# Minibinder substitutions against histidinol-phosphatase, one variant at a time

The target is histidinol-phosphatase from a Thermoproteota archaeon.

Target sequence: MVAGMVREVSIMDLHVHTVYSRDSVIPPQLVASYARVVASLDGIAITDHNTLEGWRRAARSMKEGEFLLIPGVELEFPEGELLLYGIEELPKRFSAADAIDYAREAGGVVAAPHPFDSRRKGIAELVYSLSLDAIEVINARSSKKANSMAAAAARSLGAARLGSSDAHTPIEIGRAVTVFRRRVDSLDDFVRYILSRDTVAAWGGVLFGARRIRVR

Starting design, a 66-residue minibinder: MDEDEDEDERQFGGMTTADVVRSLRDMIRPFLIVLARDPGITADDVEAFIRAQLRYVRRFLRYRAR

The predicted pose of the binder on its target:
């Protein structure tokens, strides 16, 4: 056996709000810098409430290179909230079921954020019927009990497991993370690895500077 | 309650003055790290940081005055 083989992973925070969500104080222009320099992440998804504009503004400020910015949005429905990734236009119809179909047709993926957090608009038991690709099993702003219930649902459903900060201030970015067991070099990799359940949800380390969380 | 008042209550409801001061500190500290370590930070980035802090403080003072 060849000992010491290290596989490079990608560590991302897939649930971050900017000032395009009125309850956040994070300028989208600074999200990539905070994520890369302070939180030592390999990528991020901006998931502002009901708008892609936070992502668009951040993308306009991005330099090409070594940091991955995923298009994302947190859509609100009467039933609760959904995270849509990998879409660049909002769906025109607003039911949760329509948004799921739209995202998949567009080549993206759909996750349930904080599904059992009663203080937020979690979809609760609908997680079992909406046919989602992923479930946020660690939300850094949720209670341990709410996160445990989400993890149980993900296990029961065989859904991809996400960990995220739900950051509304810069210090929160990276408090919980999604670890992709393979390097994510593109949006296509991101989608493919979520659909193949090649992720682990984890609490982020309190690591500043260049240090990274590694998964073997 | 209109949409702006709902958002202010969501953000500031139940917060003490000490909580707001902590939030400002939590915005400033990461920015100082970025400023020190990211040579790509522009004047526009600094302005965006300052405007976000100013907006946050103005919203809090309006909320508290009610």
């Amino acid at each position: 056996m060849v000992a010491g083989m290290v596989r490079e992973v990608s560590i991302m925070d897939l649930h971050v709000h900017t000032v395009y969500s009125r309850d956040s104080v994070i300028p989208p222009q600074l999200v990539a810098s905070y994520a890369r320099v302070v939180a030592s992440l390999d990528g991020i998804a901006i998931t502002d409430h009901n708008t892609l504009e936070g992502w668009r503004r951040a993308a306009r400020s991005m330099k090409e290179g070594e940091f991955l910015l995923i298009p994302g949005v947190e859509l609100e429905f009467p039933e609760g909230e959904l995270l849509l990734y990998g879409i660049e236009e909002l769906p025109k119809r607003f039911s949760a079921a329509d948004a799921i179909d739209y995202a998949r047709e567009a080549g993206g993926v759909v996750a349930a954020p904080h599904p059992f957090d009663s203080r937020r608009k979690g979809i609760a038991e609908l997680v079992y019927s909406l046919s989602l690709d992923a479930i946020e099993v660690i939300n850094a702003r949720s209670s341990k009990k709410a996160n445990s219930m989400a993890a149980a649902a993900a296990r029961s459903l065989g859904a991809a497991r996400l960990g995220s900060s739900d950051a509304h201030t810069p210090i929160e970015i990276g408090r919980a993370v999604t670890v992709f067991r393979r390097r994510v070099d593109s949006l296509d990799d991101f989608v493919r690895y979520i659909l193949s359940r090649d992720t682990v949800a984890a609490w982020g380390g309190v690591l500043f500077g260049a240090r990274r969380i590694r998964v073997r | 309650m209109d949409e702006d008042e709902d958002e202010d209550e969501r953000q500031f409801g139940g917060m003490t003055t000490a909580d707001v001061v902590r939030s400002l500190r939590d915005m400033i500290r990461p920015f100082l790290i970025v400023l020190a370590r990211d040579p790509g930070i522009t004047a526009d980035d600094v302005e965006a940081f300052i405007r976000a802090q100013l907006r946050y403080v103005r919203r809090f003072l309006r909320y508290r005055a009610r």

All the structures and binding effects described here are computed predictions; none has been measured.

## 1. F49K

What happens to predicted binding with F49K is that it goes down, and by a large margin. F49 sits on the binder's helix 3, where it makes only light contact with the target's P27, L30 and Y34. With lysine there, the model no longer settles on a reliable placement, so the new contacts can't be read. A likely reason is that a charged side chain is a poor replacement for an aromatic one beside proline and leucine. The starting design remains the template.

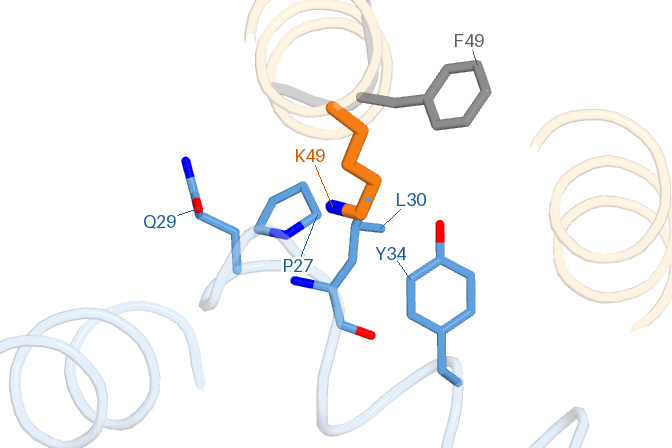
Close-up of F49K laid onto the starting design's pose, with the old side chain gray, the new one orange, and the target's P27, Q29, L30 and Y34 blue. Throughout, dashed lines are the polar contacts of just the one model drawn; the discussion ignores those that don't recur across predictions.

## 2. A52I

Following A52I, predicted binding to the target is essentially unaltered. A52 is on helix 3 and packs against the target's P27. The larger I52 keeps that contact and adds V19 and V25, but the binder's A48 loses its own packing on P27. The extra hydrophobic contact may simply be offset by that loss. The template is still the starting design.

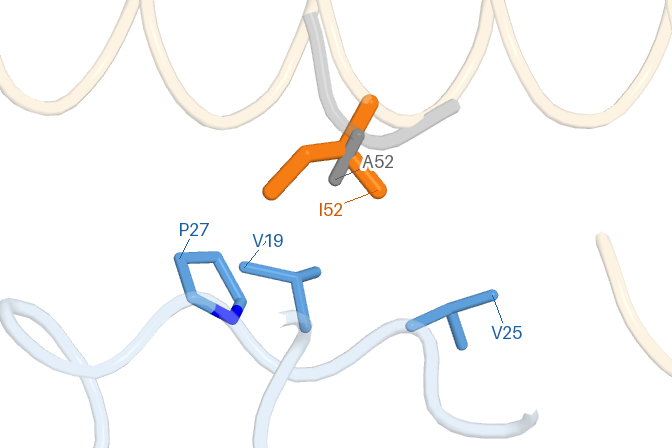
Close-up of A52I beside the target's V19, V25 and P27.

## 3. A48Y/Y56L/R59H

In this model, A48Y/Y56L/R59H appears to leave the binder far worse at binding the target. All three positions are on helix 3. Y48 still packs on the target's P27 and adds Q29, while L56 has only a weak hold on V25, which Y56 packed against. H59 has no steady contact, whereas the side chain of R59 hydrogen-bonds to the backbone of the target's R22.

Further away, D26 gains packing on T169, but D4 loses its salt bridge with R22, E7 its packing on R22, and Q11 its hydrogen bond to the backbone of D23. The lost polar contacts probably matter, though this variant can't say which substitution is to blame. The template doesn't change.

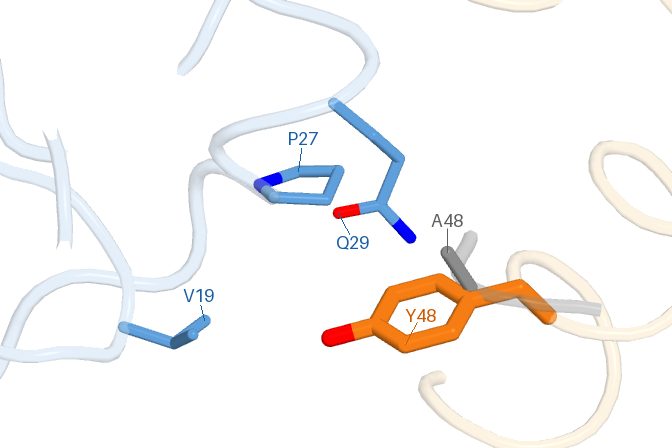
Close-up of the A48Y substitution beside the target's V19, P27 and Q29.

## 4. D4K

Within the binder, the D4K change is not predicted to alter its affinity for the target noticeably. D4, on helix 1, forms a salt bridge with the target's R22. K4 has the same sign of charge as R22, so that bridge is gone, although K4 still packs against the residue. The binder's E7 now forms a salt bridge with R22 instead, which may be why the swap costs so little. The starting design stays as the template.

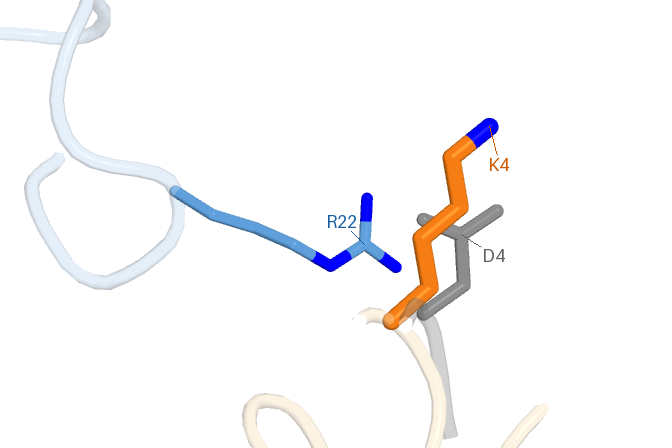
Close-up of D4K beside the target's R22.

## 5. Q11P

What happens to predicted binding with Q11P is that it stays about where it was. Q11, on helix 1, packs on the target's D23 and hydrogen-bonds to its backbone through the side chain. Proline has no side-chain group for that bond, so P11 keeps only the packing. The inference is that this one hydrogen bond contributes little by itself in the starting design, which is again the template.

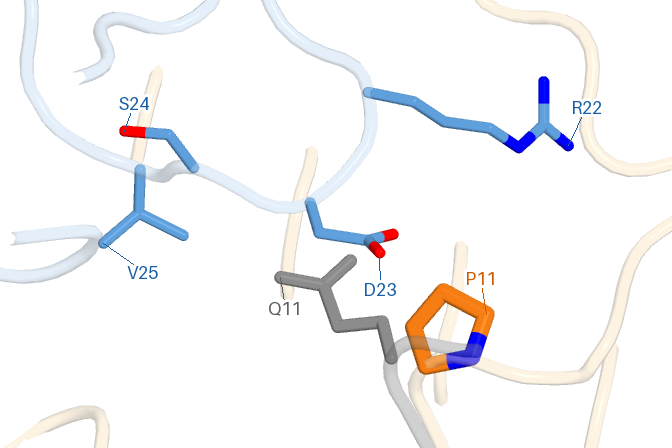
Close-up of Q11P beside the target's R22, D23, S24 and V25.

## 6. R55I

Following R55I, binding to the target is predicted to be nearly unchanged. R55 is on helix 3 and packs on the target's V19. I55 makes no steady contact with the target at all. The packing on V19 therefore seems to be worth little in this template, which is kept.

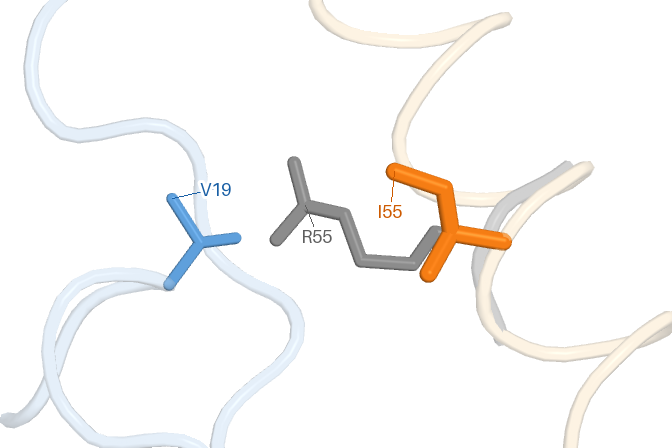
Close-up of R55I beside the target's V19.

## 7. M27L

In this model, M27L appears to leave the binder no better or worse at binding the target, within a small margin. M27 is on helix 2 and packs on the target's V25 and P170. L27 keeps both and adds T169. Exchanging one hydrophobic side chain for another of similar size probably changes too little to matter. The template is still the starting design.

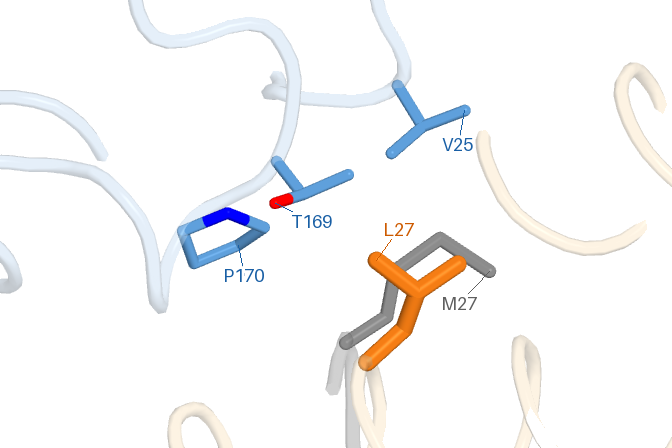
Close-up of M27L beside the target's V25, T169 and P170.

## 8. R37K

Within the binder, the R37K change is predicted to leave its affinity for the target much the same. R37, near the end of helix 2, packs on the target's V37, and K37 does too. Elsewhere, the binder's R10 picks up a salt bridge with the target's D23, with no clear benefit. Both side chains are long and positively charged, which plausibly explains the small effect. The template is unchanged.

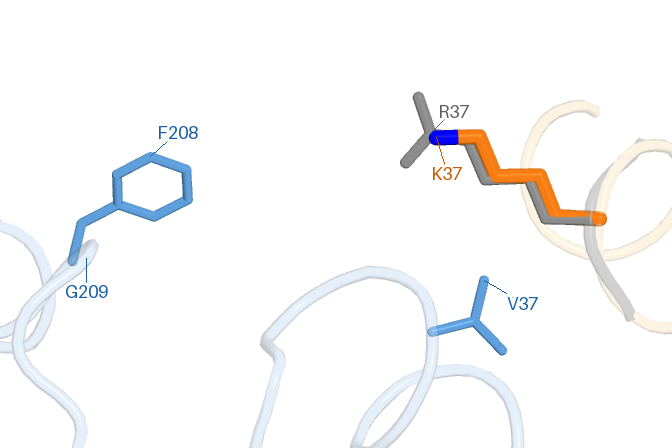
Close-up of R37K beside the target's V37, F208 and G209.

## 9. F49M

What happens to predicted binding with F49M is that it goes down, though less drastically than with lysine at the same position. M49 makes the same light contacts with the target's P27, L30 and Y34 as F49. The model even shows gains nearby: A48 packs on Q29, and the R55 side chain hydrogen-bonds to the backbone of R22. The contact list doesn't account for the drop; losing the aromatic ring is one possible reason. The starting design remains the template.

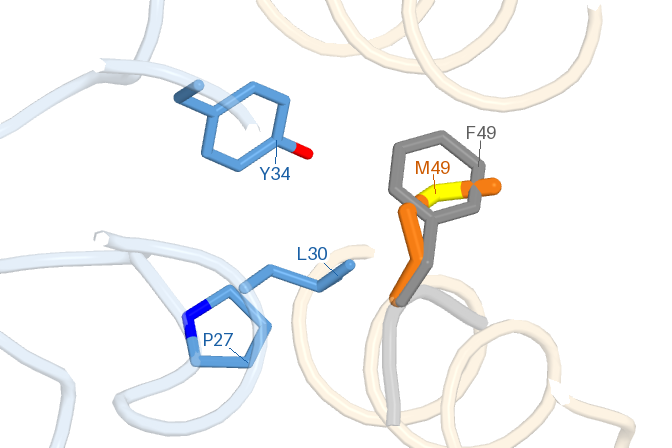
Close-up of F49M beside the target's P27, L30 and Y34.

## 10. M27N

Following M27N, predicted binding to the target is greatly enhanced. N27 keeps the packing on the target's P170 but gives up V25. Other binder residues gain contacts: E7 forms a salt bridge with R22, F31 packs on Y34, and A52 packs on V25.

Asparagine is smaller and more polar than methionine or leucine, so this spot may not need a large hydrophobic side chain. The contacts alone don't explain so large a gain. M27N is carried forward, and the template is now the starting design plus this substitution.

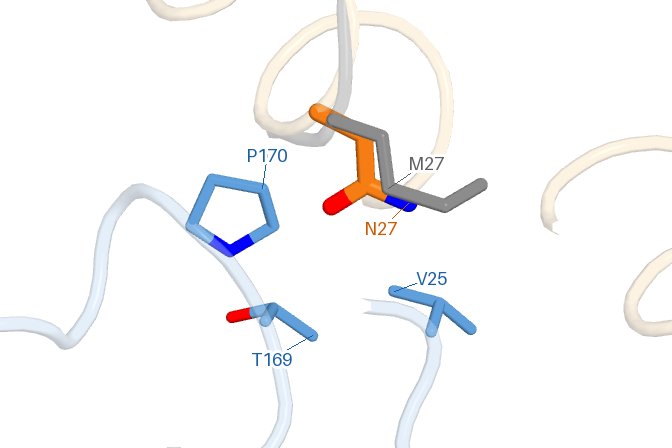
Close-up of M27N beside the target's V25, T169 and P170.

## 11. D38E

In this model, D38E appears to leave the binder about as good at binding the target as before. D38 lies in the loop after helix 2, where it hydrogen-bonds to the target's S33 and forms a salt bridge with R36. E38 keeps the salt bridge and packs on V37 but loses the bond to S33. Keeping the negative charge opposite R36 is probably what holds binding steady. The template remains the M27N design.

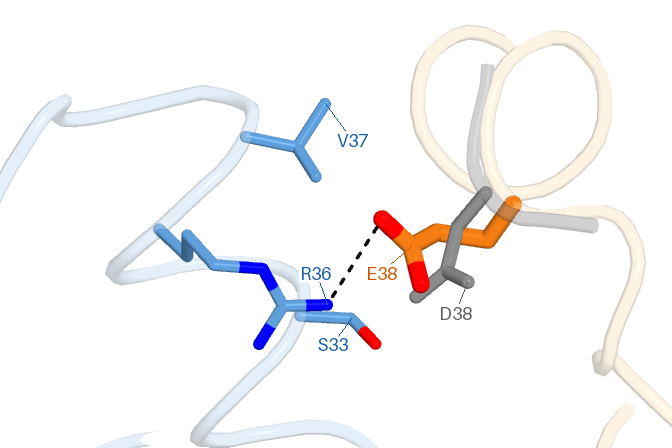
Close-up of D38E beside the target's S33, R36 and V37.

## 12. G13R

Within the binder, the G13R change is predicted to increase its affinity for the target. Position 13 is in the loop after helix 1, and neither G13 nor R13 has a steady contact with the target. The listed changes are at E7, which loses its salt bridge with the target's R22 and also its unfavorable closeness to the like-charged D23. These contacts don't explain the gain, so the cause is left open. G13R joins M27N in the template.

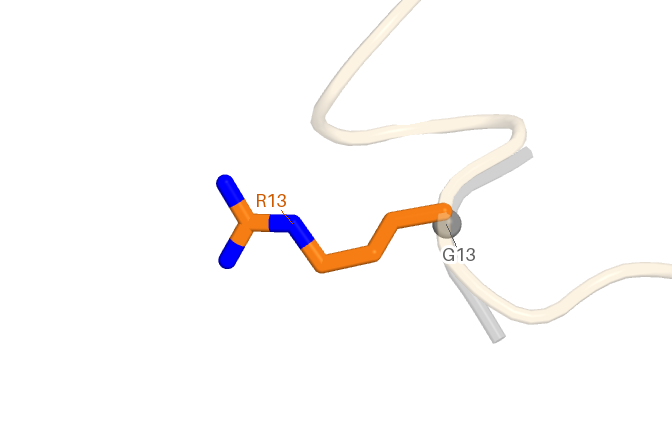
Close-up of G13R, with no target residue close enough to be drawn.

## 13. D26E/P30V/D45A

What happens to predicted binding with D26E/P30V/D45A is that it goes up. On helix 2, D26 only grazes the target's I171, while the longer E26 packs on it. V30 keeps P30's contacts with Y34, P170 and I171 and adds V38. On helix 3, A45 still packs on L30, as D45 did.

Next to it, the binder's D44 gains a hydrogen bond to Q29 and a salt bridge with R57. On the other side of the ledger, I33 loses V38, A48 loses Q29, A52 loses P27, and R10 comes close to the like-charged K121. Removing a charge beside L30 may help, but the three substitutions are never tested apart. All three are carried forward with M27N and G13R.

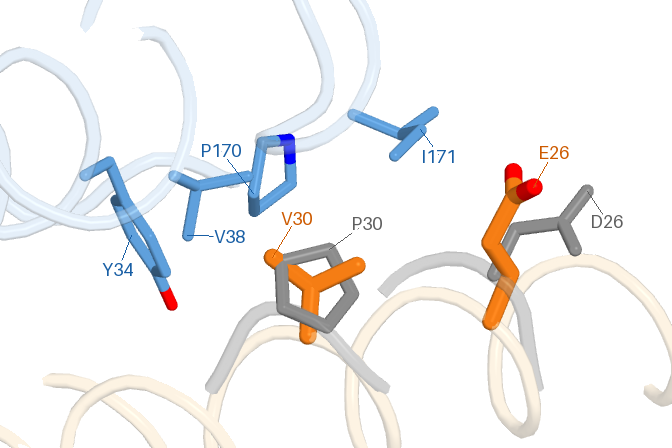
Close-up of the P30V and D26E substitutions beside the target's Y34, V38, P170 and I171.

## 14. A48Y

Following A48Y, predicted binding to the target is reduced. This time the substitution is alone, on the improved template. A48 packs on the target's P27; Y48 touches V19, P27, P28 and Q29. Despite that wider contact, F49 loses its packing on L30, and the Q53 side chain loses its hydrogen bond to the backbone of V25. The bulky ring probably disturbs its neighbors on helix 3. The template keeps A48.

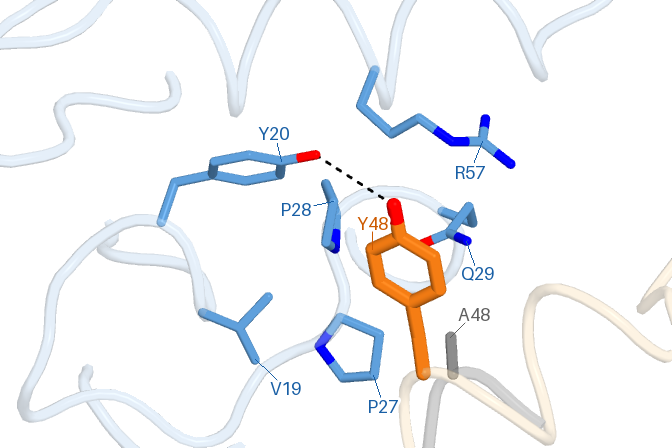
Close-up of A48Y beside the target's V19, Y20, P27, P28, Q29 and R57.

## 15. E7D

In this model, E7D appears to leave the binder roughly level at binding the target. E7, on helix 1, packs on the target's R22 and D23, though its negative charge is also close to that of D23. The shorter D7 makes only slight contact with R22. Losing some packing and some repulsion together may roughly cancel out. E7 stays in the template.

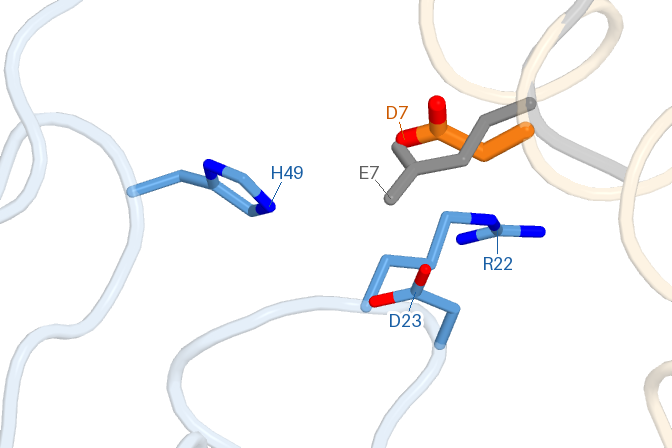
Close-up of E7D beside the target's R22, D23 and H49.

## 16. A52F

Within the binder, the A52F change is predicted to decrease its affinity for the target. A52 packs on the target's V25 in this template, while F52 packs on V19 and P27 instead. R55 then loses both its packing on V19 and its side-chain hydrogen bond to the backbone of S21, and V34 loses V37. Isoleucine at this position was roughly neutral on the starting design, so the larger aromatic ring is probably too bulky here. The template keeps A52.

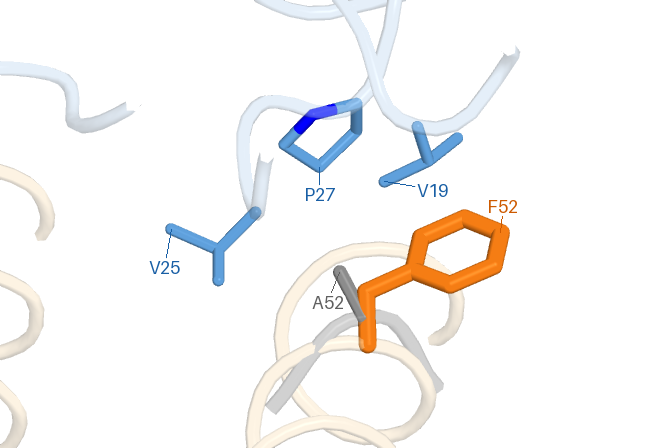
Close-up of A52F beside the target's V19, V25 and P27.

## 17. Q11K/Q53V/Y56F

What happens to predicted binding with Q11K/Q53V/Y56F is that it goes down. K11 keeps Q11's packing on the target's D23 and the hydrogen bond to its backbone, and F56 still packs on V25 as Y56 does. V53 has no steady contact, whereas the Q53 side chain hydrogen-bonds to the backbone of V25.

Elsewhere, E7 gains a salt bridge with R22 and A48 packs on Q29, but D44 loses its hydrogen bond to Q29, and A52 trades V25 for P27. The missing Q53 bond is a plausible cause, since valine's side chain can't form one, but the variant doesn't isolate it. The template stands.

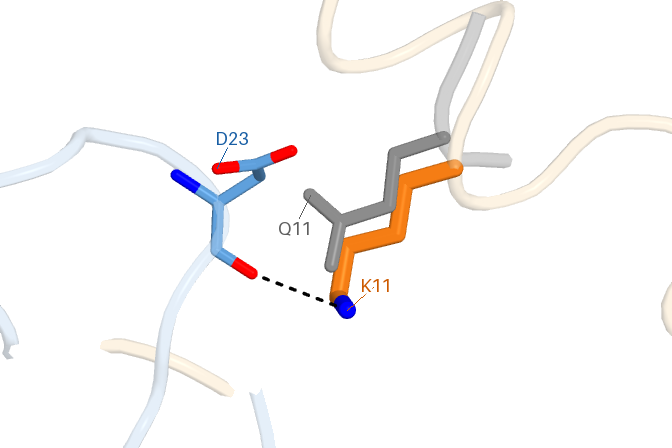
Close-up of the Q11K substitution beside the target's D23.

## The final design

The best design overall is the last template, which carries G13R, D26E, M27N, P30V and D45A. Its predicted binding is far better than the starting design's, and its modelled interface is confident.

Final sequence: MDEDEDEDERQFRGMTTADVVRSLRENIRVFLIVLARDPGITADAVEAFIRAQLRYVRRFLRYRAR

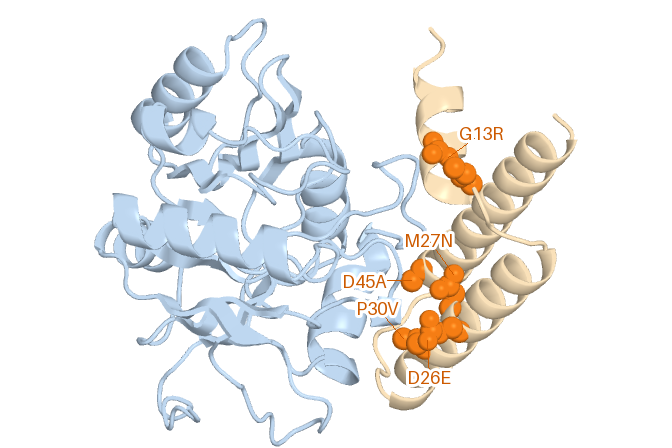
The whole final complex, with the target pale blue, the binder pale orange, and the side chains that differ from the starting design shown as orange spheres.

## What this target wants from a binder

The predictions favor a helix 3 that lies close to the target with small side chains at 48 and 52. Alanine suits both. Tyrosine at 48 lowers predicted binding, and so does phenylalanine at 52, although isoleucine at 52 is tolerated on the starting design. Position 49 favors phenylalanine: methionine is worse and lysine much worse.

On helix 2, asparagine at 27 is strongly favored over methionine, while leucine is no improvement. Glutamate at 26 and valine at 30, together with alanine at 45 on helix 3, help as a set, with their separate shares unknown. Arginine at 13 also helps, for reasons the contacts don't show.

Around the target's R22 and D23, the polar contacts of helix 1 look forgiving: D4K, Q11P and E7D each change little. So do R37K and D38E, which keep their charge. R55I was also neutral, but only on the starting design; in the final model, the R55 side chain hydrogen-bonds to the backbone of V19, S21, R22 and S24, and its loss there is untested.

Q53, Y56 and R59 are best kept for now, with some doubt, because they were changed only in combinations that did worse. The main things to avoid are a charge at 49, large aromatic rings at 48 and 52, and the assumption that more contacts mean better predicted binding.